Student: The target is a heavy metal-associated domain-containing protein from Listeria monocytogenes: MAEKTVYRVDGLSCTNCAGKFEKNVKQLPGVTSATVNFGASRISVEGQTTIEELEEAGAFENLIIRDDQEND

The starting nanobody, numbered sequentially like the target, is: EVQLVESGGGLVQAGGSLRLSCAASGRTDSILAMGWFRQAPGKERTFVARIESSYDNTYYADSVKGRFTISRDNAKNTVYLQMNSLKPEDTAIYYCAAAARISKDRMYNYWGQGTQVTVSS

Predicted starting complex, target first:
Amino acid sequence: MAEKTVYRVDGLSCTNCAGKFEKNVKQLPGVTSATVNFGASRISVEGQTTIEELEEAGAFENLIIRDDQEND
Amino acid sequence: EVQLVESGGGLVQAGGSLRLSCAASGRTDSILAMGWFRQAPGKERTFVARIESSYDNTYYADSVKGRFTISRDNAKNTVYLQMNSLKPEDTAIYYCAAAARISKDRMYNYWGQGTQVTVSS
Repeated sequence: MAEKTVYRVDGLSCTNCAGKFEKNVKQLPGVTSATVNFGASRISVEGQTTIEELEEAGAFENLIIRDDQEND
Repeated sequence: EVQLVESGGGLVQAGGSLRLSCAASGRTDSILAMGWFRQAPGKERTFVARIESSYDNTYYADSVKGRFTISRDNAKNTVYLQMNSLKPEDTAIYYCAAAARISKDRMYNYWGQGTQVTVSS
């Protein structure tokens, strides 16, 4: 599957924080790529992951991960 | 509320080993991740290692990969940092941290008081 999944990321307060979160998500098992869009408060993820794992990866950045209902 | 108590810091020669411990108490069921950060004098606090609550996935800063190992006991209230092949550059105050969900919209980072690690050449 080459499909990208987009999640809403609440709590992104700076580009440095976004970069740290992006790096953390790229390290998750099952993730092949990740791109944070700071201006849109979104992360695009390729591979297999869960909201639970994404939220744990962003926990020290004080981030809350949500489904992106606006894309459906 | 979560309380964190670190132990195990000290003085060690380069190439040596230390094991840090961090015991968590309080509302530990709200913790999503625990980890270690460090701060050298005059420097900002930087990430060292993280262990996630759900699957015990572990993550490391590039500067410590292969030398440090983070782990957790079966009760998941105590986290360890095994530090091997220590270098003078590892000298810092090491802080245990826990990231917890305190409401549906908020996370909070709890910090221990820190433990000094000094690596002499």

Tutor: Every structure and every shift in binding here is a prediction, not a measurement.

Student: The first mutant has E52L and S53R in CDR2. The binder's E52 packs against the like-charged target E56, which S53 only grazes. What happens?

Tutor: It ranks far worse than the start. No reliable pose emerges, so contacts cannot explain why.

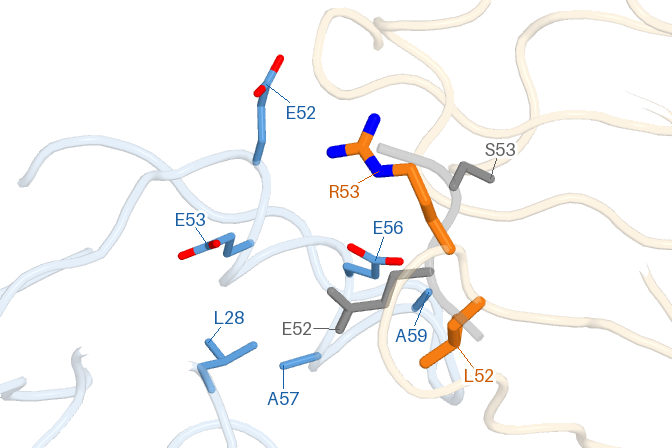
E52L and S53R near target E53, E56 and A57, with old side chains gray, new ones orange and target residues blue. Dashes in these pictures mark polar contacts in a single prediction; only those that persist from model to model count as bonds in the text.

Student: What about S53R with D105Y? In CDR3, D105 forms a salt bridge with target R66.

Tutor: Predicted affinity decreases sharply, and the pose is uncertain. Tyrosine cannot supply aspartate's negative charge, which may matter.

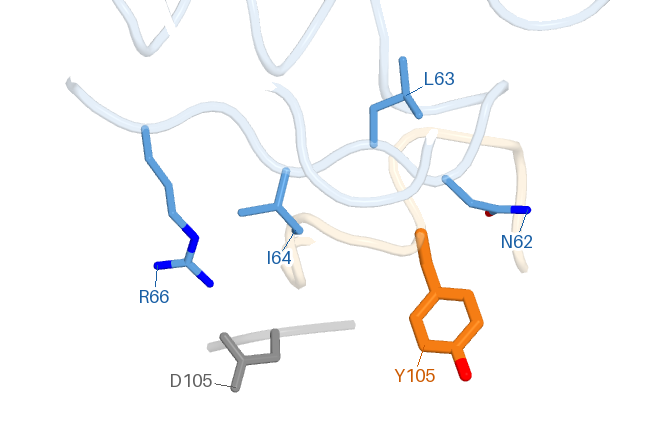
D105Y, overlaid on the starting pose, near target I64 and R66.

Student: Suppose E52L, beside target E56, joins Y55R. The binder's Y55 just brushes target E53.

Tutor: This mutant is far inferior by the score. Both changes look suited to acidic neighbors, but without a trustworthy pose the result goes unexplained.

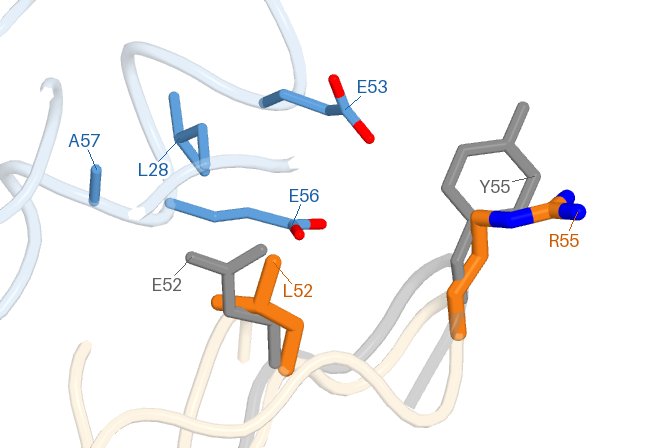
E52L and Y55R, overlaid on the starting pose, near target E53, E56 and A57.

Student: And N57T with D105Y? N57 in CDR2 hardly reaches target P29, while D105 pairs with target R66.

Tutor: It ranks much worse, with no dependable pose. Losing that charge pair is again a suspect, and the start remains the incumbent.

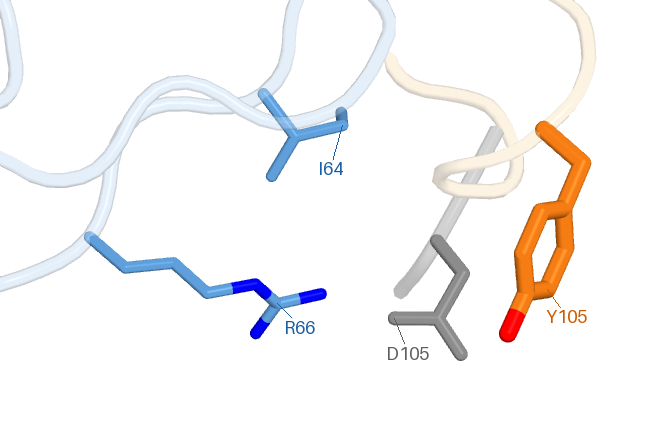
D105Y, overlaid on the starting pose, near target I64 and R66.

Student: How about R50Q with S53R? R50 in CDR2 hydrogen-bonds to target N24 and packs against F60, while S53 skims target E56.

Tutor: Predicted affinity increases, making this the incumbent. Q50 keeps the F60 packing and hydrogen-bonds to target K20, which framework F47 now also contacts. R53 still only grazes E56. Removing a positive charge near that lysine plausibly helps, though neither change appears alone.

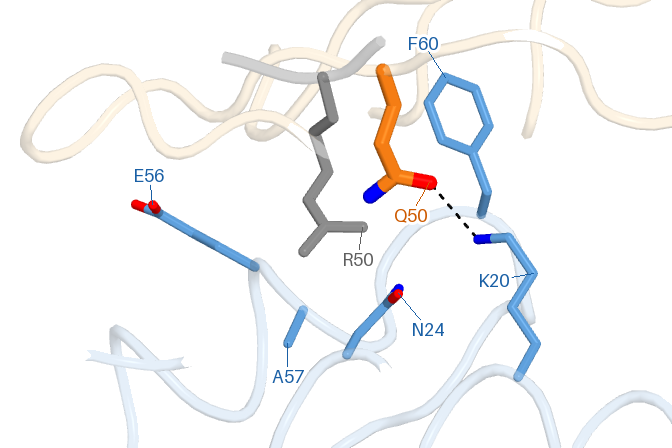
R50Q near target K20, N24 and F60.

Student: On that design, what do D105Y and M107L do? D105 bridges to target R66, and M107 in CDR3 lies against target E55, A59 and N62.

Tutor: The mutant ranks far worse and has no credible pose. Every mutant with D105Y has dropped steeply, which suggests the salt bridge matters, although another change always accompanies it.

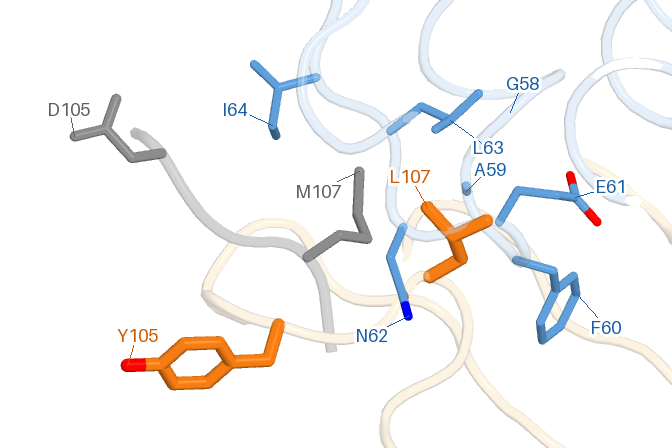
M107L and D105Y, overlaid on the incumbent's pose, near target A59, N62 and I64.

Student: Take L32G and Y55W. L32 in CDR1 lightly touches target E55, E56 and A59, and Y55 brushes target E53.

Tutor: Predicted affinity decreases greatly, leaving no firm pose. Glycine might loosen the loop, or tryptophan crowd it.

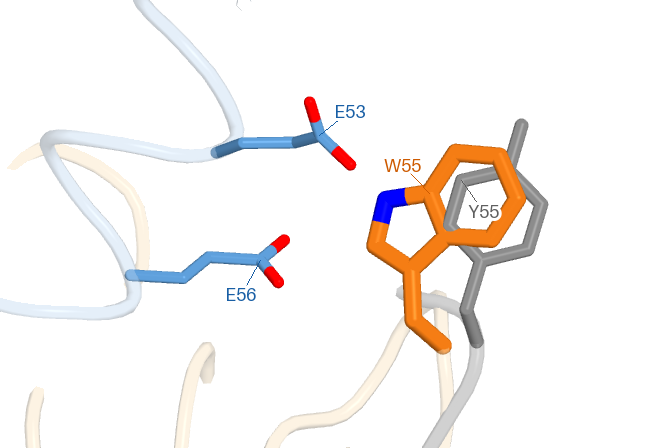
Y55W, overlaid on the incumbent's pose, near target E53 and E56.

Student: What if those same lightly touching residues become L32Q and Y55R?

Tutor: That is also far inferior by the score, with the placement unresolved. Both mutants remove L32, so it may matter more than its faint contacts suggest.

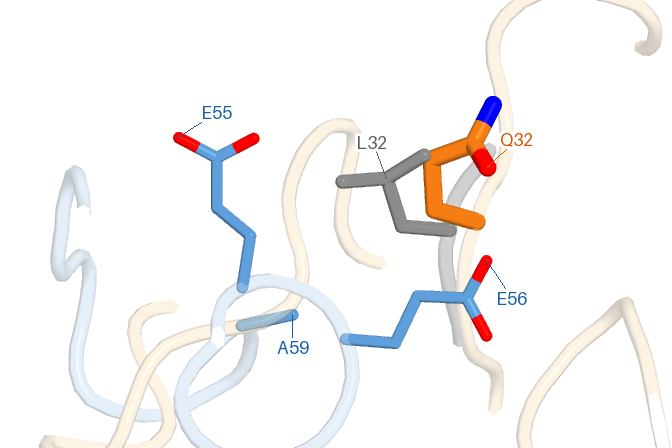
L32Q, overlaid on the incumbent's pose, near target E55, E56 and A59.

Student: In CDR3, consider K104M and M107Y. K104 grazes target I64 and R66, while M107 rests on target E55, A59 and N62.

Tutor: It ranks far worse, without a reliable pose. Methionine's flexibility may suit position 107, but the two effects cannot be separated.

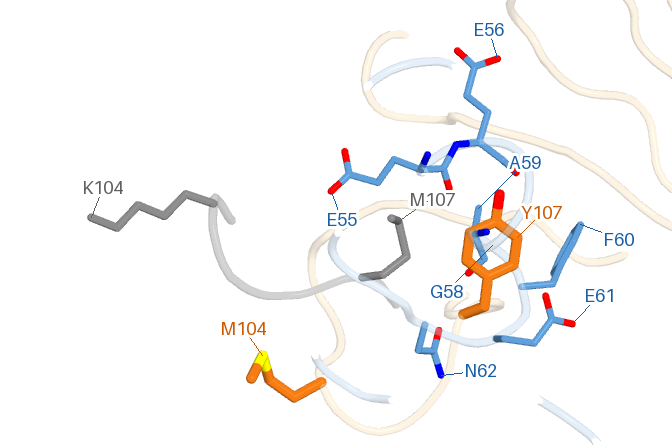
M107Y and K104M, overlaid on the incumbent's pose, near target E55, A59 and N62.

Student: And A99V with R106W, also in CDR3? A99 packs against target A59 and F60, and R106 scarcely meets target I64.

Tutor: There is a large decrease in predicted affinity, and the pose is doubtful. Perhaps valine is too big for alanine's space, though the tryptophan could equally be responsible.

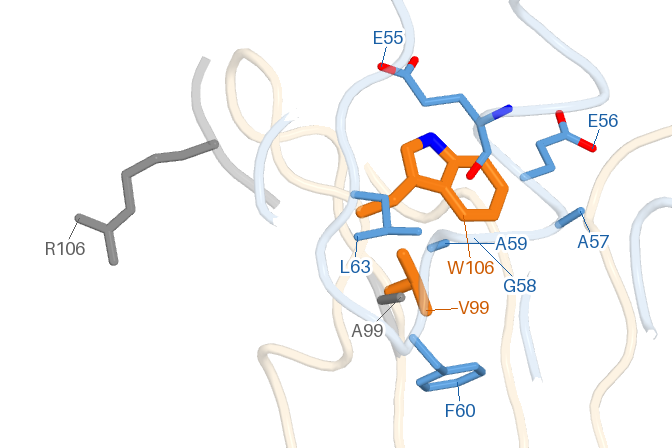
R106W and A99V, overlaid on the incumbent's pose, near target A59, F60 and L63.

Student: What about E52L and Y55R on the present incumbent? The binder's E52 sits against target E56 and hydrogen-bonds to the backbone of A57, while Y55 brushes target E53.

Tutor: This time the pair ranks better and is carried forward. L52 packs against target E56 and A57, while R55 forms a salt bridge with target E53 and rests on P29. The binder's Y59 gains a hydrogen bond to the target's N24 backbone, and R101 adds packing with target E55 and I64.

Relieving repulsion and adding an opposite charge probably suit this acidic helix. Yet the same pair ranks far worse on the starting design, so its benefit seems to depend on R50Q, S53R or both.

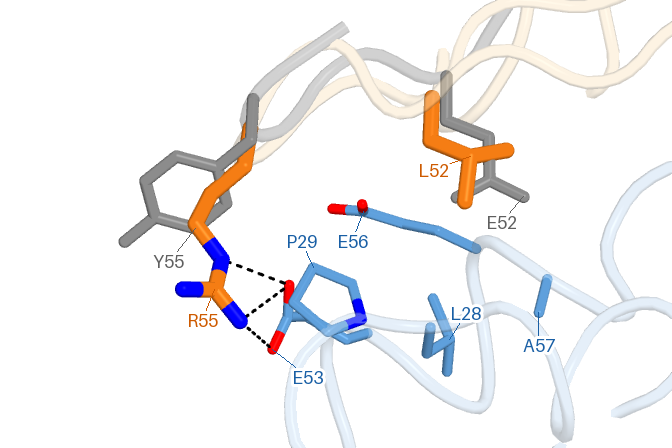
E52L and Y55R near target P29, E53, E56 and A57.

Student: Now consider R53H, N57Y and Y59R, all in CDR2. R53 currently forms a salt bridge with target E56, N57 packs against target P29, and Y59 lies on target N24 and Q27 with that backbone hydrogen bond.

Tutor: By the score it is far inferior, and no convincing pose appears. Giving up both a charge pair and an aromatic contact could be the cost.

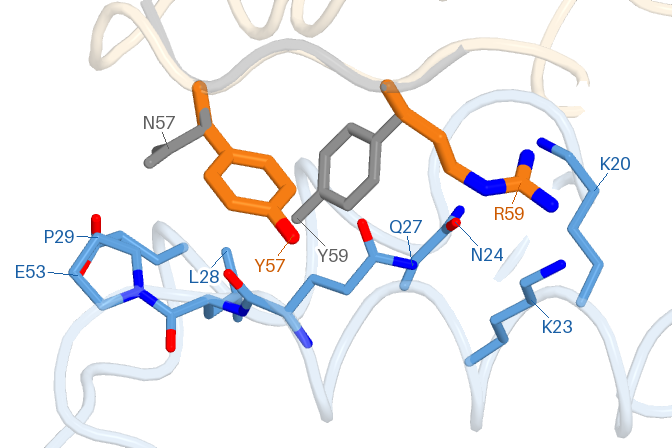
Y59R and N57Y, overlaid on the incumbent's pose, near target N24, Q27 and P29.

Student: How do G35D, R55M and A98I fare? G35 in CDR1 and A98 in CDR3 graze target F60, while R55 contacts target P29 and pairs with E53.

Tutor: Predicted affinity decreases. M55 packs against target L28, P29, E53 and E56 but cannot form the salt bridge. D35 presses against F60, I98 hardly reaches it, and the binder's A33 and Q50 lose their packing there. Despite some new hydrogen bonds, the missing charge pair and an acid beside the aromatic ring are likely costs.

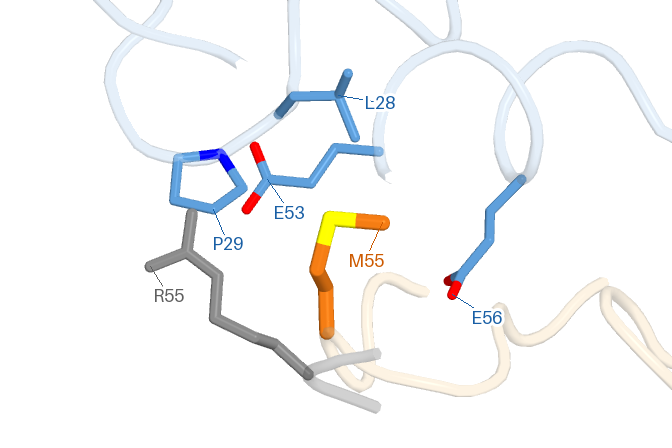
R55M near target L28, P29, E53 and E56.

Student: What of S54T, N57T and Y108K? S54 in CDR2 hydrogen-bonds to target E52 and E56, N57 rests on target P29, and Y108 in CDR3 skims target N62.

Tutor: This mutant is superior by the score and becomes the incumbent. T54 keeps those hydrogen bonds and adds packing against target E53, while T57 and K108 touch the target only faintly. The binder's R53 gains a backbone hydrogen bond to E56, and M107 and N109 gain hydrogen bonds to N62, although Q50 loses its bond to K20. Threonine's extra methyl at 54 may help, but the three changes share the credit.

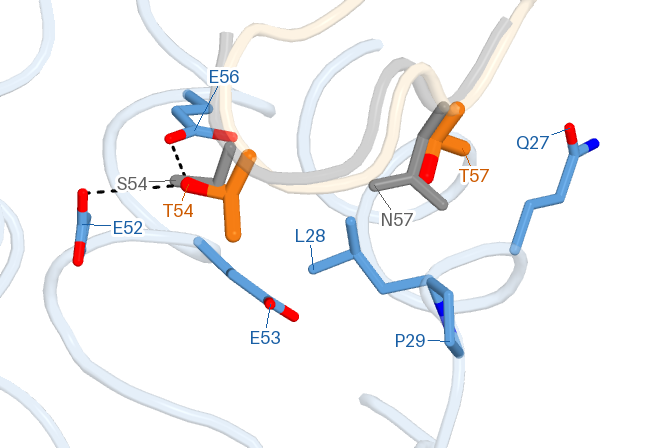
S54T and N57T near target Q27, P29, E52, E53 and E56.

Student: And R101Q with M107W? R101 in CDR3 forms a salt bridge with target E55 and packs against I64. M107 contacts target A59, N62 and I64.

Tutor: It ranks worse. Q101 offers E55 only a hydrogen bond. W107 adds contact with target L63, but the binder's K104 loses a backbone hydrogen bond to target R66, and Y59 loses its bond to N24 and packing on Q27. The broader side chain apparently does not make up for these losses.

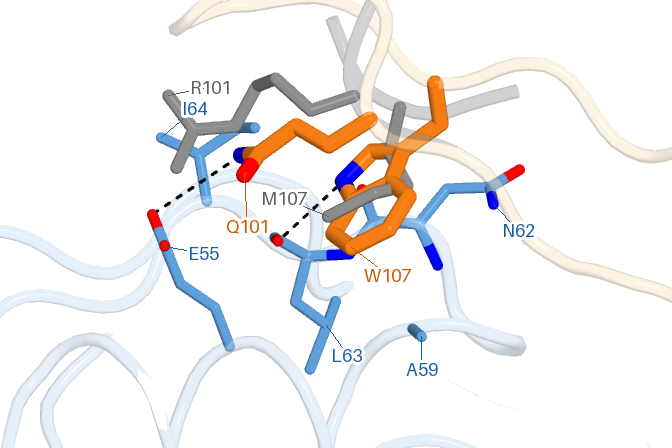
M107W and R101Q near target E55, A59, N62, L63 and I64.

Student: What happens with L52Y, A98W and N109Q? L52 packs against target E56 and A57, and A98 grazes target F60. N109 in CDR3 rests on F60 and hydrogen-bonds to its backbone and to target N62.

Tutor: Predicted affinity decreases steeply. Y52 additionally reaches target L28, W98 still only grazes F60, and Q109 adds a bond to the target's A59 backbone. R55 gains a salt bridge to target E56, but R53 loses its bridges to target E52 and E56 and its backbone hydrogen bond. The added bulk may disturb CDR2's fit.

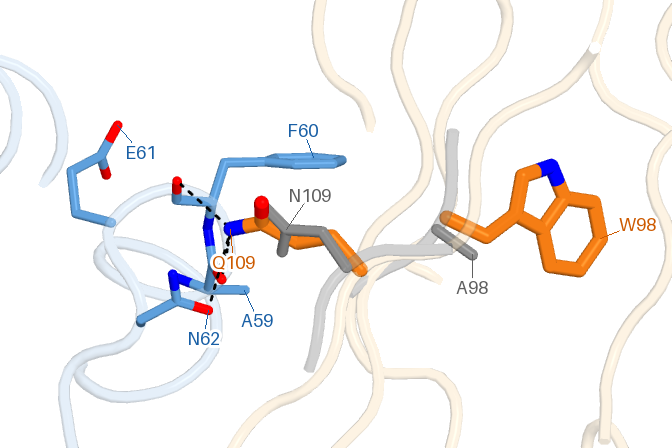
N109Q and A98W near target A59, F60 and N62.

Student: Which design is best overall?

Tutor: The one carrying R50Q, E52L, S53R, S54T, Y55R, N57T and Y108K. It ranks far better than the start, and its predicted interface is confident: EVQLVESGGGLVQAGGSLRLSCAASGRTDSILAMGWFRQAPGKERTFVAQILRTRDTTYYADSVKGRFTISRDNAKNTVYLQMNSLKPEDTAIYYCAAAARISKDRMKNYWGQGTQVTVSS

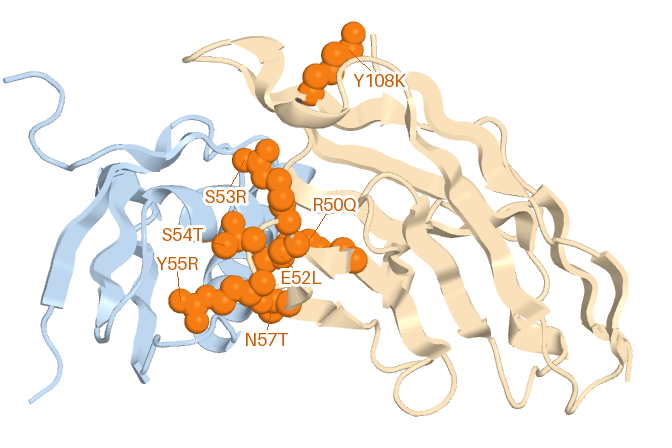
The final complex, with the target pale blue, the binder pale orange and side chains that differ from the start as orange spheres.

Student: So what does this target want from a binder?

Tutor: The predictions favor charge pairing alongside close packing around target F60. The acidic helix bearing target E52, E53, E55 and E56 suits arginines at binder positions 53, 55 and 101, a hydroxyl at 54, and leucine at 52 once Q50 and R53 are present. Target R66 suits an acid at 105.

The binder surrounds F60 with small A33, A97 and A99, aromatic F37, and neutral polar Q50 and N109. L32 and flexible M107 pack against target A59, while Y59 covers target N24 and Q27.

The predictions discourage giving up salt bridges, replacing L32, or adding bulk or charge around F60. These lessons come from combined changes, and the same changes can rank very differently on another background.